# Side-chain changes in a nanobody designed against a v-SNARE domain protein

The target was a bacterial vesicle transport v-SNARE N-terminal domain-containing protein.

Target sequence: MRTSGFTGIPGDNAMSIRTIAKDLYRLRREVEQLEKEIRTVPVEKQEEVKTRLRKQRAELERVQRMLDGAKEKPAYRIPR

Starting nanobody, numbered sequentially along the chain: EVQLVESGGGLVQAGGSLRLSCVASGITYDKFAMAWYRQPPGNERDWVATIIGGRTGEADSVKGRFTVSRDNAKNTLYLQMNSLEPEDTATYYCWDLRQFIWGQGTLVTVSS

The two are predicted to dock like this:
Amino acid sequence: MRTSGFTGIPGDNAMSIRTIAKDLYRLRREVEQLEKEIRTVPVEKQEEVKTRLRKQRAELERVQRMLDGAKEKPAYRIPR
Amino acid sequence: EVQLVESGGGLVQAGGSLRLSCVASGITYDKFAMAWYRQPPGNERDWVATIIGGRTGEADSVKGRFTVSRDNAKNTLYLQMNSLEPEDTATYYCWDLRQFIWGQGTLVTVSS
């Protein structure tokens, strides 16, 4: 249930091809930037960067799983 | 290891047409998830079109003018570009959505 604190949620129950592509591009760039950033930030900022990196990697993986599901042969069903 | 090679770019007059190709090696039909991006001079890369499996989508700025398609037998992604405008001038890249691999890019220059 809910949901306070984050929006932009679940309104995307059927992620479109445009959304998948844009999200993968954005998330990959963000992960790459964070991976580069962790090599140069001061020690006291490393935990913050590691936390953001873990979150973005999890989101990237989630979107990639959507890609795998979209690749499977769709069921021959007419939605109700 | 996936390799992507774009071709088909060049100089074309406004209103003209061009077809870009991206030959992919190491990709199977069921894993074919690719996109075209373009990078205008001095700007960030912009999404142009995507194909995942048999489904396609194009950016609003090119919808109706550009069509993405594929030839599964040749593992080749195409971008048919019609009614070209000077603002379409950019280096066009194909991108593998699964492996996060880019091709080298092919330059499209549209003159008025």

All structures, and the effects of every sequence change, were computed rather than measured.

## 1. Variant R55M/W95F

With R55M/W95F, predicted binding to the target got worse. In the starting design, which served as the reference, Arg55 in CDR2 lay against target Ile17, and Trp95 in CDR3 covered target Leu24 and Tyr25. The changes removed a charge and shrank an aromatic ring system. No reliable complex was obtained, so their effects could not be separated.

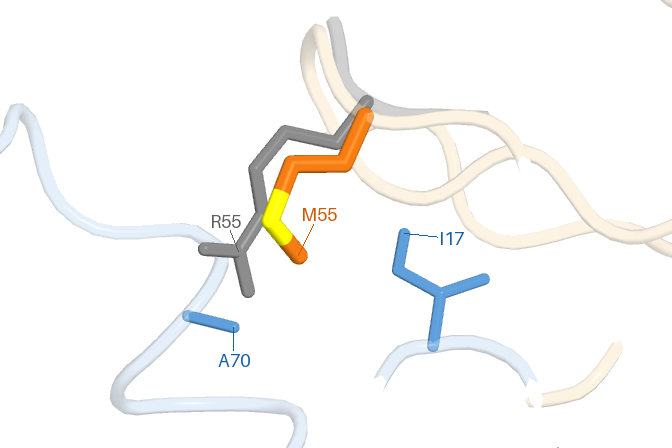
R55M near target Ile17 and Ala70, with the variant superimposed on the earlier pose and the old side chain gray, the new one orange and target residues blue. Only one of the repeated predictions is pictured each time, with dashes for its possible hydrogen bonds; the text counts only contacts that most of the models share.

## 2. Variant K31E/R98I

Under K31E/R98I, predicted binding was weaker. Lys31 in CDR1 had only grazed target Lys71, while Arg98 in CDR3 had rested on target Leu67 and formed a salt bridge with Asp68. Isoleucine could not make that bridge, and glutamate reversed the charge at position 31, but the new contacts were too uncertain to interpret.

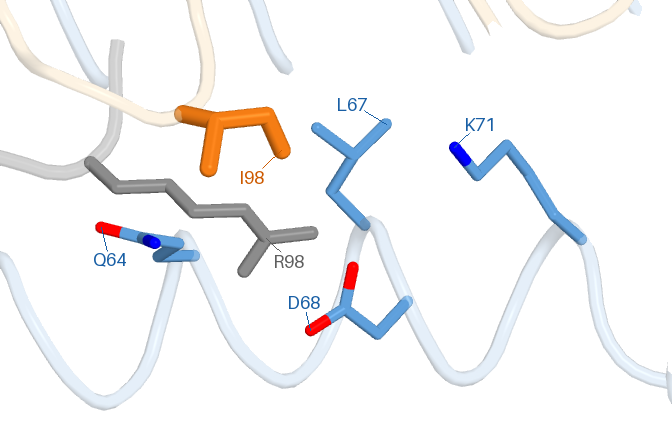
R98I with target Gln64, Leu67, Asp68 and Lys71.

## 3. Variant K31T/R98G

The computed binding of K31T/R98G was weakened relative to the reference. The same two binder positions lost their positive charges, and glycine left no side chain to meet target Leu67 or Asp68. The variant had no dependable placement, and either change could have been responsible.

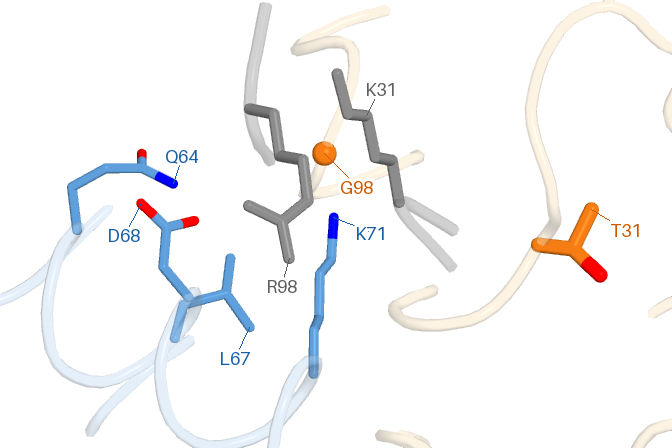
R98G and K31T with target Gln64, Leu67, Asp68 and Lys71.

## 4. Variant R55G/F100E

Variant R55G/F100E was predicted to lower affinity. Phe100 in CDR3 had filled a patch formed by target Leu24, Arg28, Leu60 and Gln64. No clear pose emerged, but a carboxylate beside two leucines may have been costly despite the nearby arginine. Glycine also removed the binder side chain that had lain against target Ile17.

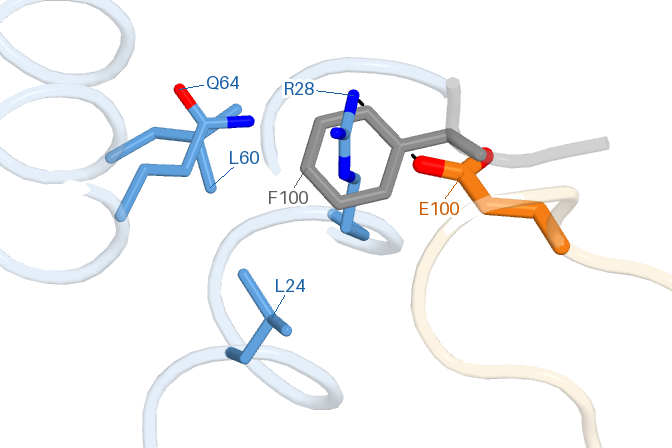
F100E with target Leu24, Arg28, Leu60 and Gln64.

## 5. Variant K31E/I52M

The predicted affinity of K31E/I52M showed a large decline from the reference. Ile52 in CDR2 had sat among target Ile17, Ile20, Leu67 and Ala70, a nonpolar cluster spanning two helices. Methionine kept the hydrophobicity but not the compact, branched shape, which may have mattered. The pose was unresolved, and the charge reversal at binder position 31 could also have contributed.

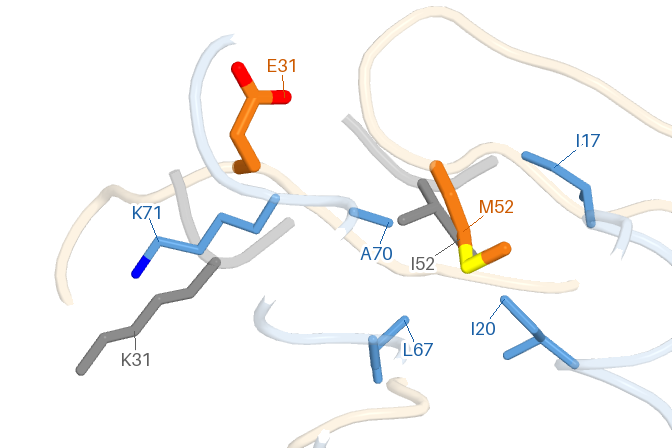
I52M and K31E, superimposed on the earlier pose, with target Ile17, Ile20, Leu67, Ala70 and Lys71.

## 6. Variant A33D/T50L

When it came to A33D/T50L, predicted binding got much worse. Ala33 in CDR1 had contacted target Leu67, and Thr50 in CDR2 had met target Ile17 and Ala21. A charge against the leucine or extra bulk against the helix might explain the loss, although no trustworthy complex was available to show either.

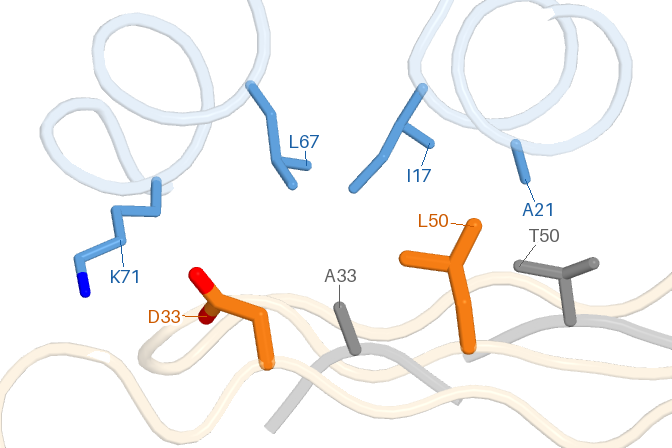
A33D and T50L with target Ile17, Ala21, Leu67 and Lys71.

## 7. Variant R98S/F100M

Under R98S/F100M, predicted binding was much stronger. Binder Ser98 gave up the arginine's contacts with target Leu67 and Asp68 and instead hydrogen-bonded to Lys71, so the salt bridge was evidently dispensable. Binder Met100 retained target Leu24, Arg28 and Leu60 but released Gln64. A small polar group and a flexible nonpolar chain may have let CDR3 settle more easily, though neither was tested alone. Both changes were carried forward in the new reference.

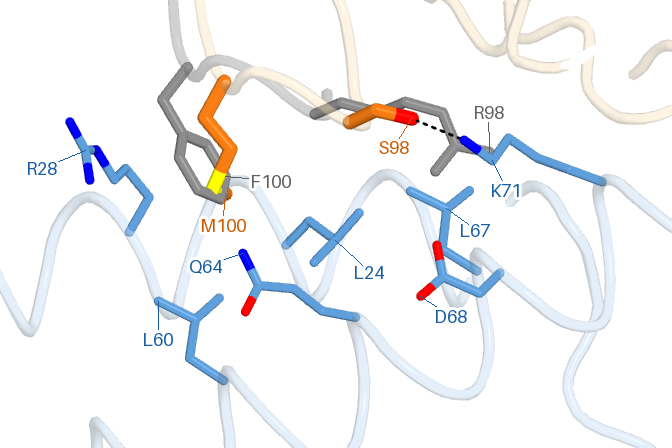
F100M and R98S with target Leu24, Arg28, Leu60, Gln64, Leu67, Asp68 and Lys71.

## 8. Variant I52F/A59W

The computed binding of I52F/A59W was greatly weakened relative to the reference. Binder Ile52 had contacted target Ile17, Leu67, Ala70 and Lys71, whereas Ala59 in CDR2 had no consistent partner. The variant could not be placed reliably. A phenyl ring may have fitted the space between the helices poorly, or the tryptophan may have disturbed the binder itself.

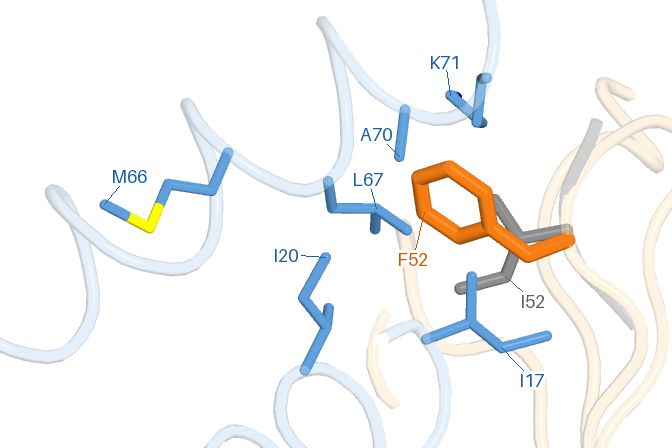
I52F, superimposed on the earlier pose, with target Ile17, Ile20, Met66, Leu67, Ala70 and Lys71.

## 9. Variant K31L/M100F

Variant K31L/M100F was predicted to lower affinity sharply. It returned a rigid ring to the site where binder Met100 met target Leu24, Arg28 and Leu60, and made binder position 31, at the margin of target Lys71, nonpolar. No firm pose resulted. Because the starting design had accommodated Phe100, the earlier contacts did not explain the size of the loss.

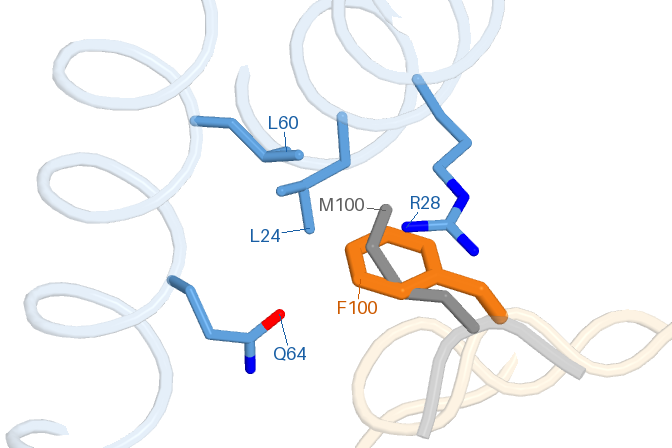
M100F with target Leu24, Arg28, Leu60 and Gln64.

## 10. Variant K31S/M100F

The predicted affinity of K31S/M100F fell far below that of the reference, again without a well-defined complex. A small polar residue at binder position 31 thus fared like leucine. This reference may have depended on Met100, Lys31 or both, since the two variants replaced them together.

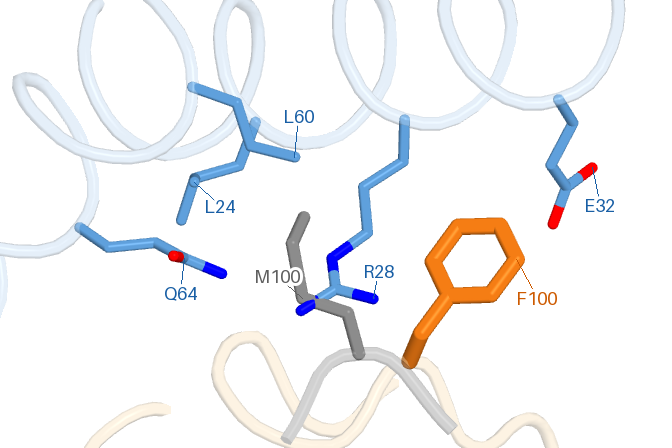
M100F with target Leu24, Arg28, Glu32, Leu60 and Gln64.

## 11. Variant W95M/M100D

With W95M/M100D, predicted binding got much worse. Both binder residues had covered target Leu24, with Trp95 also reaching Tyr25 and Met100 reaching Arg28 and Leu60. The new pose was uncertain. As with glutamate earlier, an acid at position 100 plausibly suited the leucines poorly, but the simultaneous loss of the indole prevented a firm attribution.

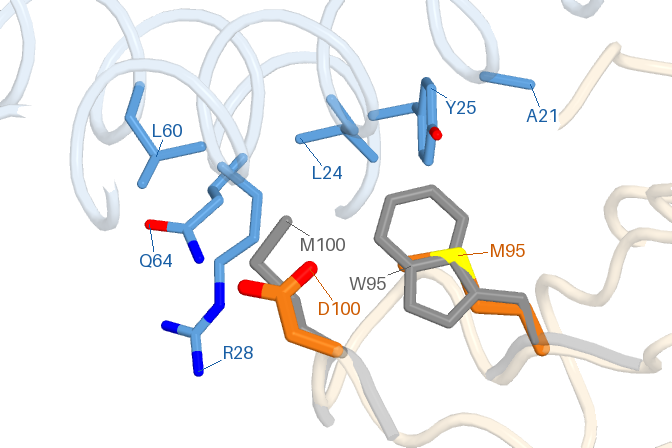
M100D and W95M, superimposed on the earlier pose, with target Ala21, Leu24, Tyr25, Arg28, Leu60 and Gln64.

## 12. Variant A33S/G57D

Under A33S/G57D, predicted binding was stronger. Binder Ser33 contacted target Leu67 as well as Lys71, which the alanine had met in the reference. In CDR2, Gly57 had only brushed target Ile17, whereas Asp57 lay against Ile17 and Arg18 and formed a salt bridge with the latter. Elsewhere, binder Lys31 gained contact with target Glu72, and binder Lys63 came near the like-charged Arg18. The added charge pair was a plausible source of the gain, but was not isolated. Both changes were retained, and this variant became the reference.

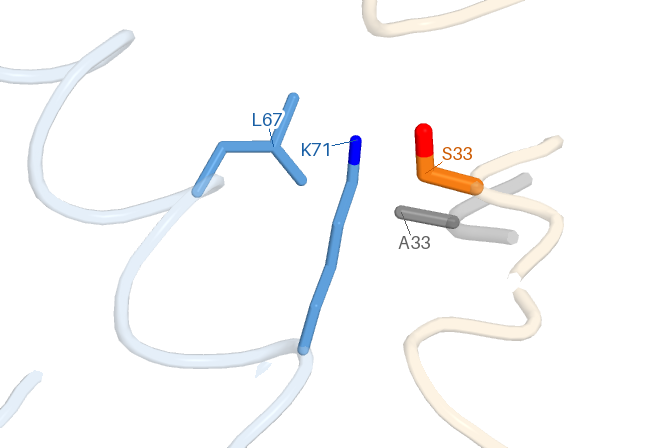
A33S with target Leu67 and Lys71.

## 13. Variant I52V/L97W

The computed binding of I52V/L97W was greatly weakened relative to the reference. Binder Ile52 had touched target Ile17, Ile20, Leu67, Ala70 and Lys71, and Leu97 in CDR3 had fitted among target Ala21, Leu24 and Leu67. Valine may have underfilled the first site, or tryptophan overfilled the second. The absence of a reliable pose left both possibilities open.

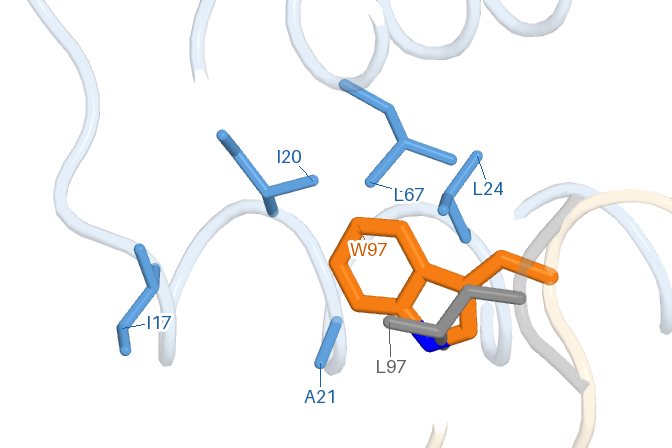
L97W, superimposed on the earlier pose, with target Ile17, Ile20, Ala21, Leu24 and Leu67.

## 14. Variant K31R/S33T

Variant K31R/S33T was predicted to roughly preserve affinity and was not adopted. Binder Lys31 had lain against target Lys71 and Glu72, forming a salt bridge with the latter, whereas Arg31 hydrogen-bonded to the backbone of Lys71 and Lys73. Binder Thr33 kept the serine's contacts with target Leu67 and Lys71, while Met100 lost target Leu60. The exchange of one polar interaction for another appeared to cost little.

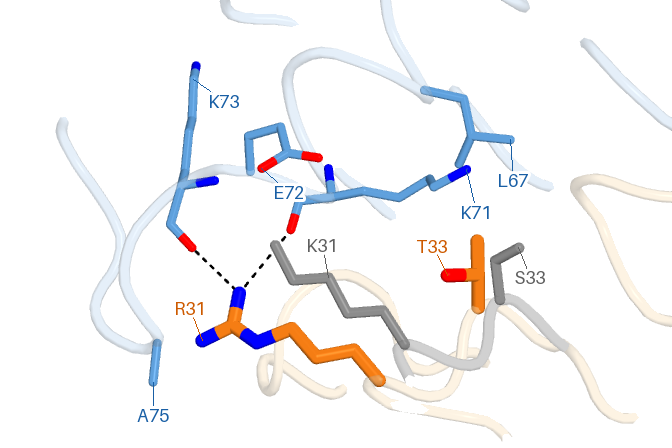
K31R and S33T with target Leu67, Lys71, Glu72, Lys73 and Ala75.

## 15. Variant K31L/F32N

The predicted affinity of K31L/F32N showed no real departure from the reference, which was kept. Binder Leu31 lost the salt bridge to target Glu72 and made no lasting contact. Asn32 in CDR1 just reached target Lys71, where phenylalanine had no steady partner, and binder Met100 again left target Leu60. The Lys31 bridge therefore seemed unnecessary in this background, perhaps because it was exposed to solvent.

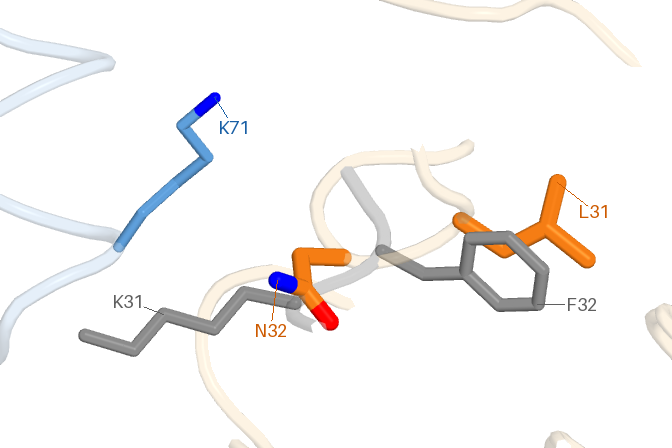
K31L and F32N near target Lys71, with the old binder superimposed on the new pose.

## 16. Variant T56M/W95M

When it came to T56M/W95M, predicted binding stayed about where it was, and the reference stood. Met56 in CDR2 skimmed target Ile17 as threonine had. Binder Met95 lost the tryptophan's contacts with target Leu24 and Tyr25 without an evident penalty. Other binder residues may have covered that surface adequately. This tolerance pointed toward M100D in variant 11, although the backgrounds differed.

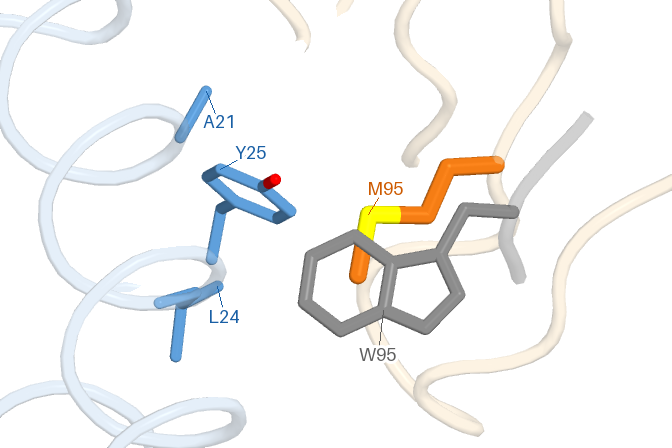
W95M with target Ala21, Leu24 and Tyr25.

## 17. Variant S98R/M100F

Under S98R/M100F, predicted binding was essentially unaffected, so the reference was retained. Binder Arg98 traded the serine's hydrogen bond to target Lys71 for a backbone hydrogen bond to Gln64, and Phe100 added Gln64 to target Leu24, Arg28 and Leu60. Binder Leu97 gained a backbone hydrogen bond to target Gln64, and Gly54 one to the Lys71 backbone, while Lys31 lost target Glu72.

This variant reversed both changes of variant 7, yet the large difference seen there did not recur. Their benefit apparently depended on context and was no longer evident with Ser33 and Asp57 present.

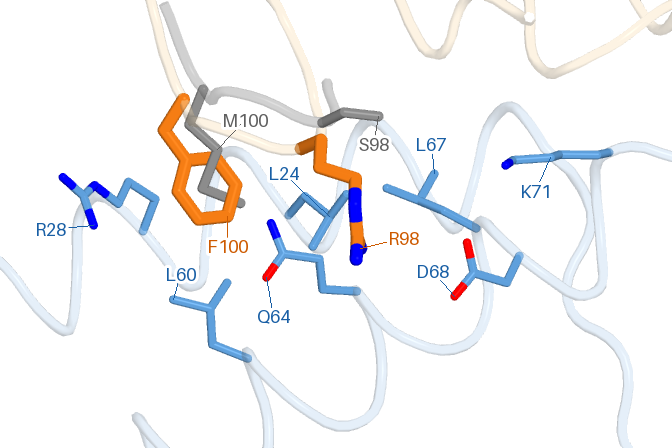
M100F and S98R with target Leu24, Arg28, Leu60, Gln64, Leu67, Asp68 and Lys71.

## 18. Variant G53E/W95Y

The computed binding of G53E/W95Y was weakened relative to the reference. Glu53 in CDR2 lay against target Lys71, which glycine had scarcely reached. Binder Tyr95 left target Leu24 and Tyr25 and only grazed Arg28. Binder Lys31, Ile52 and Met100 also lost target Glu72, Ile20 and Leu24, respectively. Since losing the Trp95 contacts had been tolerated in variant 16, the wider loosening was a likelier cause, though either change could have produced it.

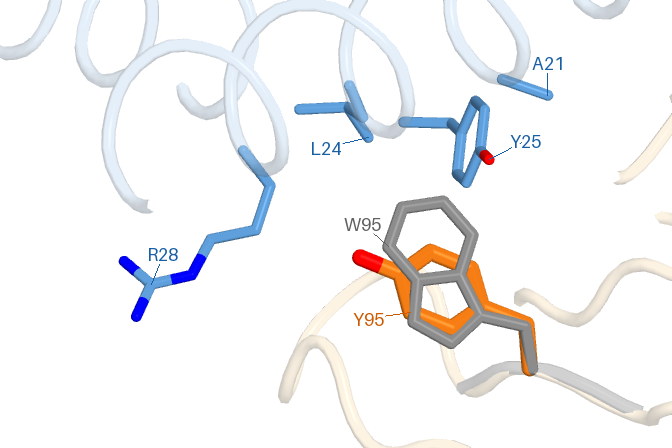
W95Y with target Ala21, Leu24, Tyr25 and Arg28.

## Final design and target preferences

The best design was variant 12, carrying A33S/G57D/R98S/F100M. It was predicted to bind much better than the starting nanobody, and its modelled interface was of moderate confidence.

Final sequence: EVQLVESGGGLVQAGGSLRLSCVASGITYDKFSMAWYRQPPGNERDWVATIIGGRTDEADSVKGRFTVSRDNAKNTLYLQMNSLEPEDTATYYCWDLSQMIWGQGTLVTVSS

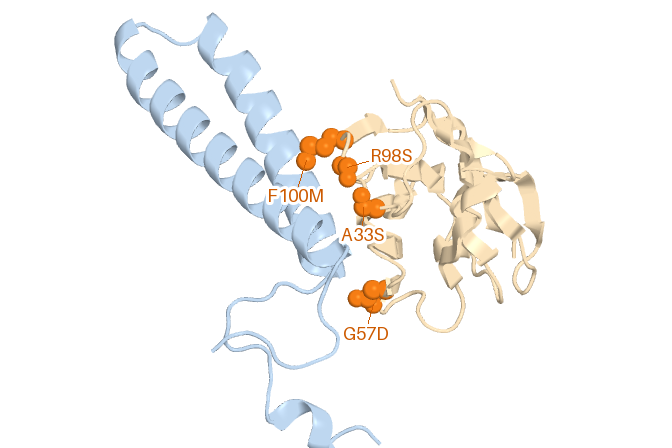
The whole final complex, with the target pale blue, the binder pale orange and side chains that differ from the start shown as orange spheres.

The predictions favored close nonpolar coverage of the target's helical face at Ile17, Ile20, Ala21, Leu24, Leu60, Leu67 and Ala70. Binder Thr50, Ile52, Leu97 and Met100 supplied much of it, with methionine or, in some backgrounds, phenylalanine serving at position 100. Framework Tyr37 and Trp102 met target Tyr25, and Trp47 met Arg18 and Lys22, but these were never varied.

Around this core, the favored design matched the target's basic residues with acidic or small polar groups. Binder Asp57 and Asp60 paired with target Arg18, binder Glu44 paired with Arg29, and binder Ser33 and Ser98 lay beside Lys71. Binder positions 31, 32, 56 and 95 tolerated some substitutions once Ser33 and Asp57 were in place.

The predictions disfavored variants that replaced binder Ile52 or Arg55, enlarged Thr50 or Leu97, or placed an acid at position 33 or 100 against the target's leucines. All of these changes came in pairs, so the evidence supported a general preference for a snug nonpolar core with complementary charges at its edge more firmly than any single substitution.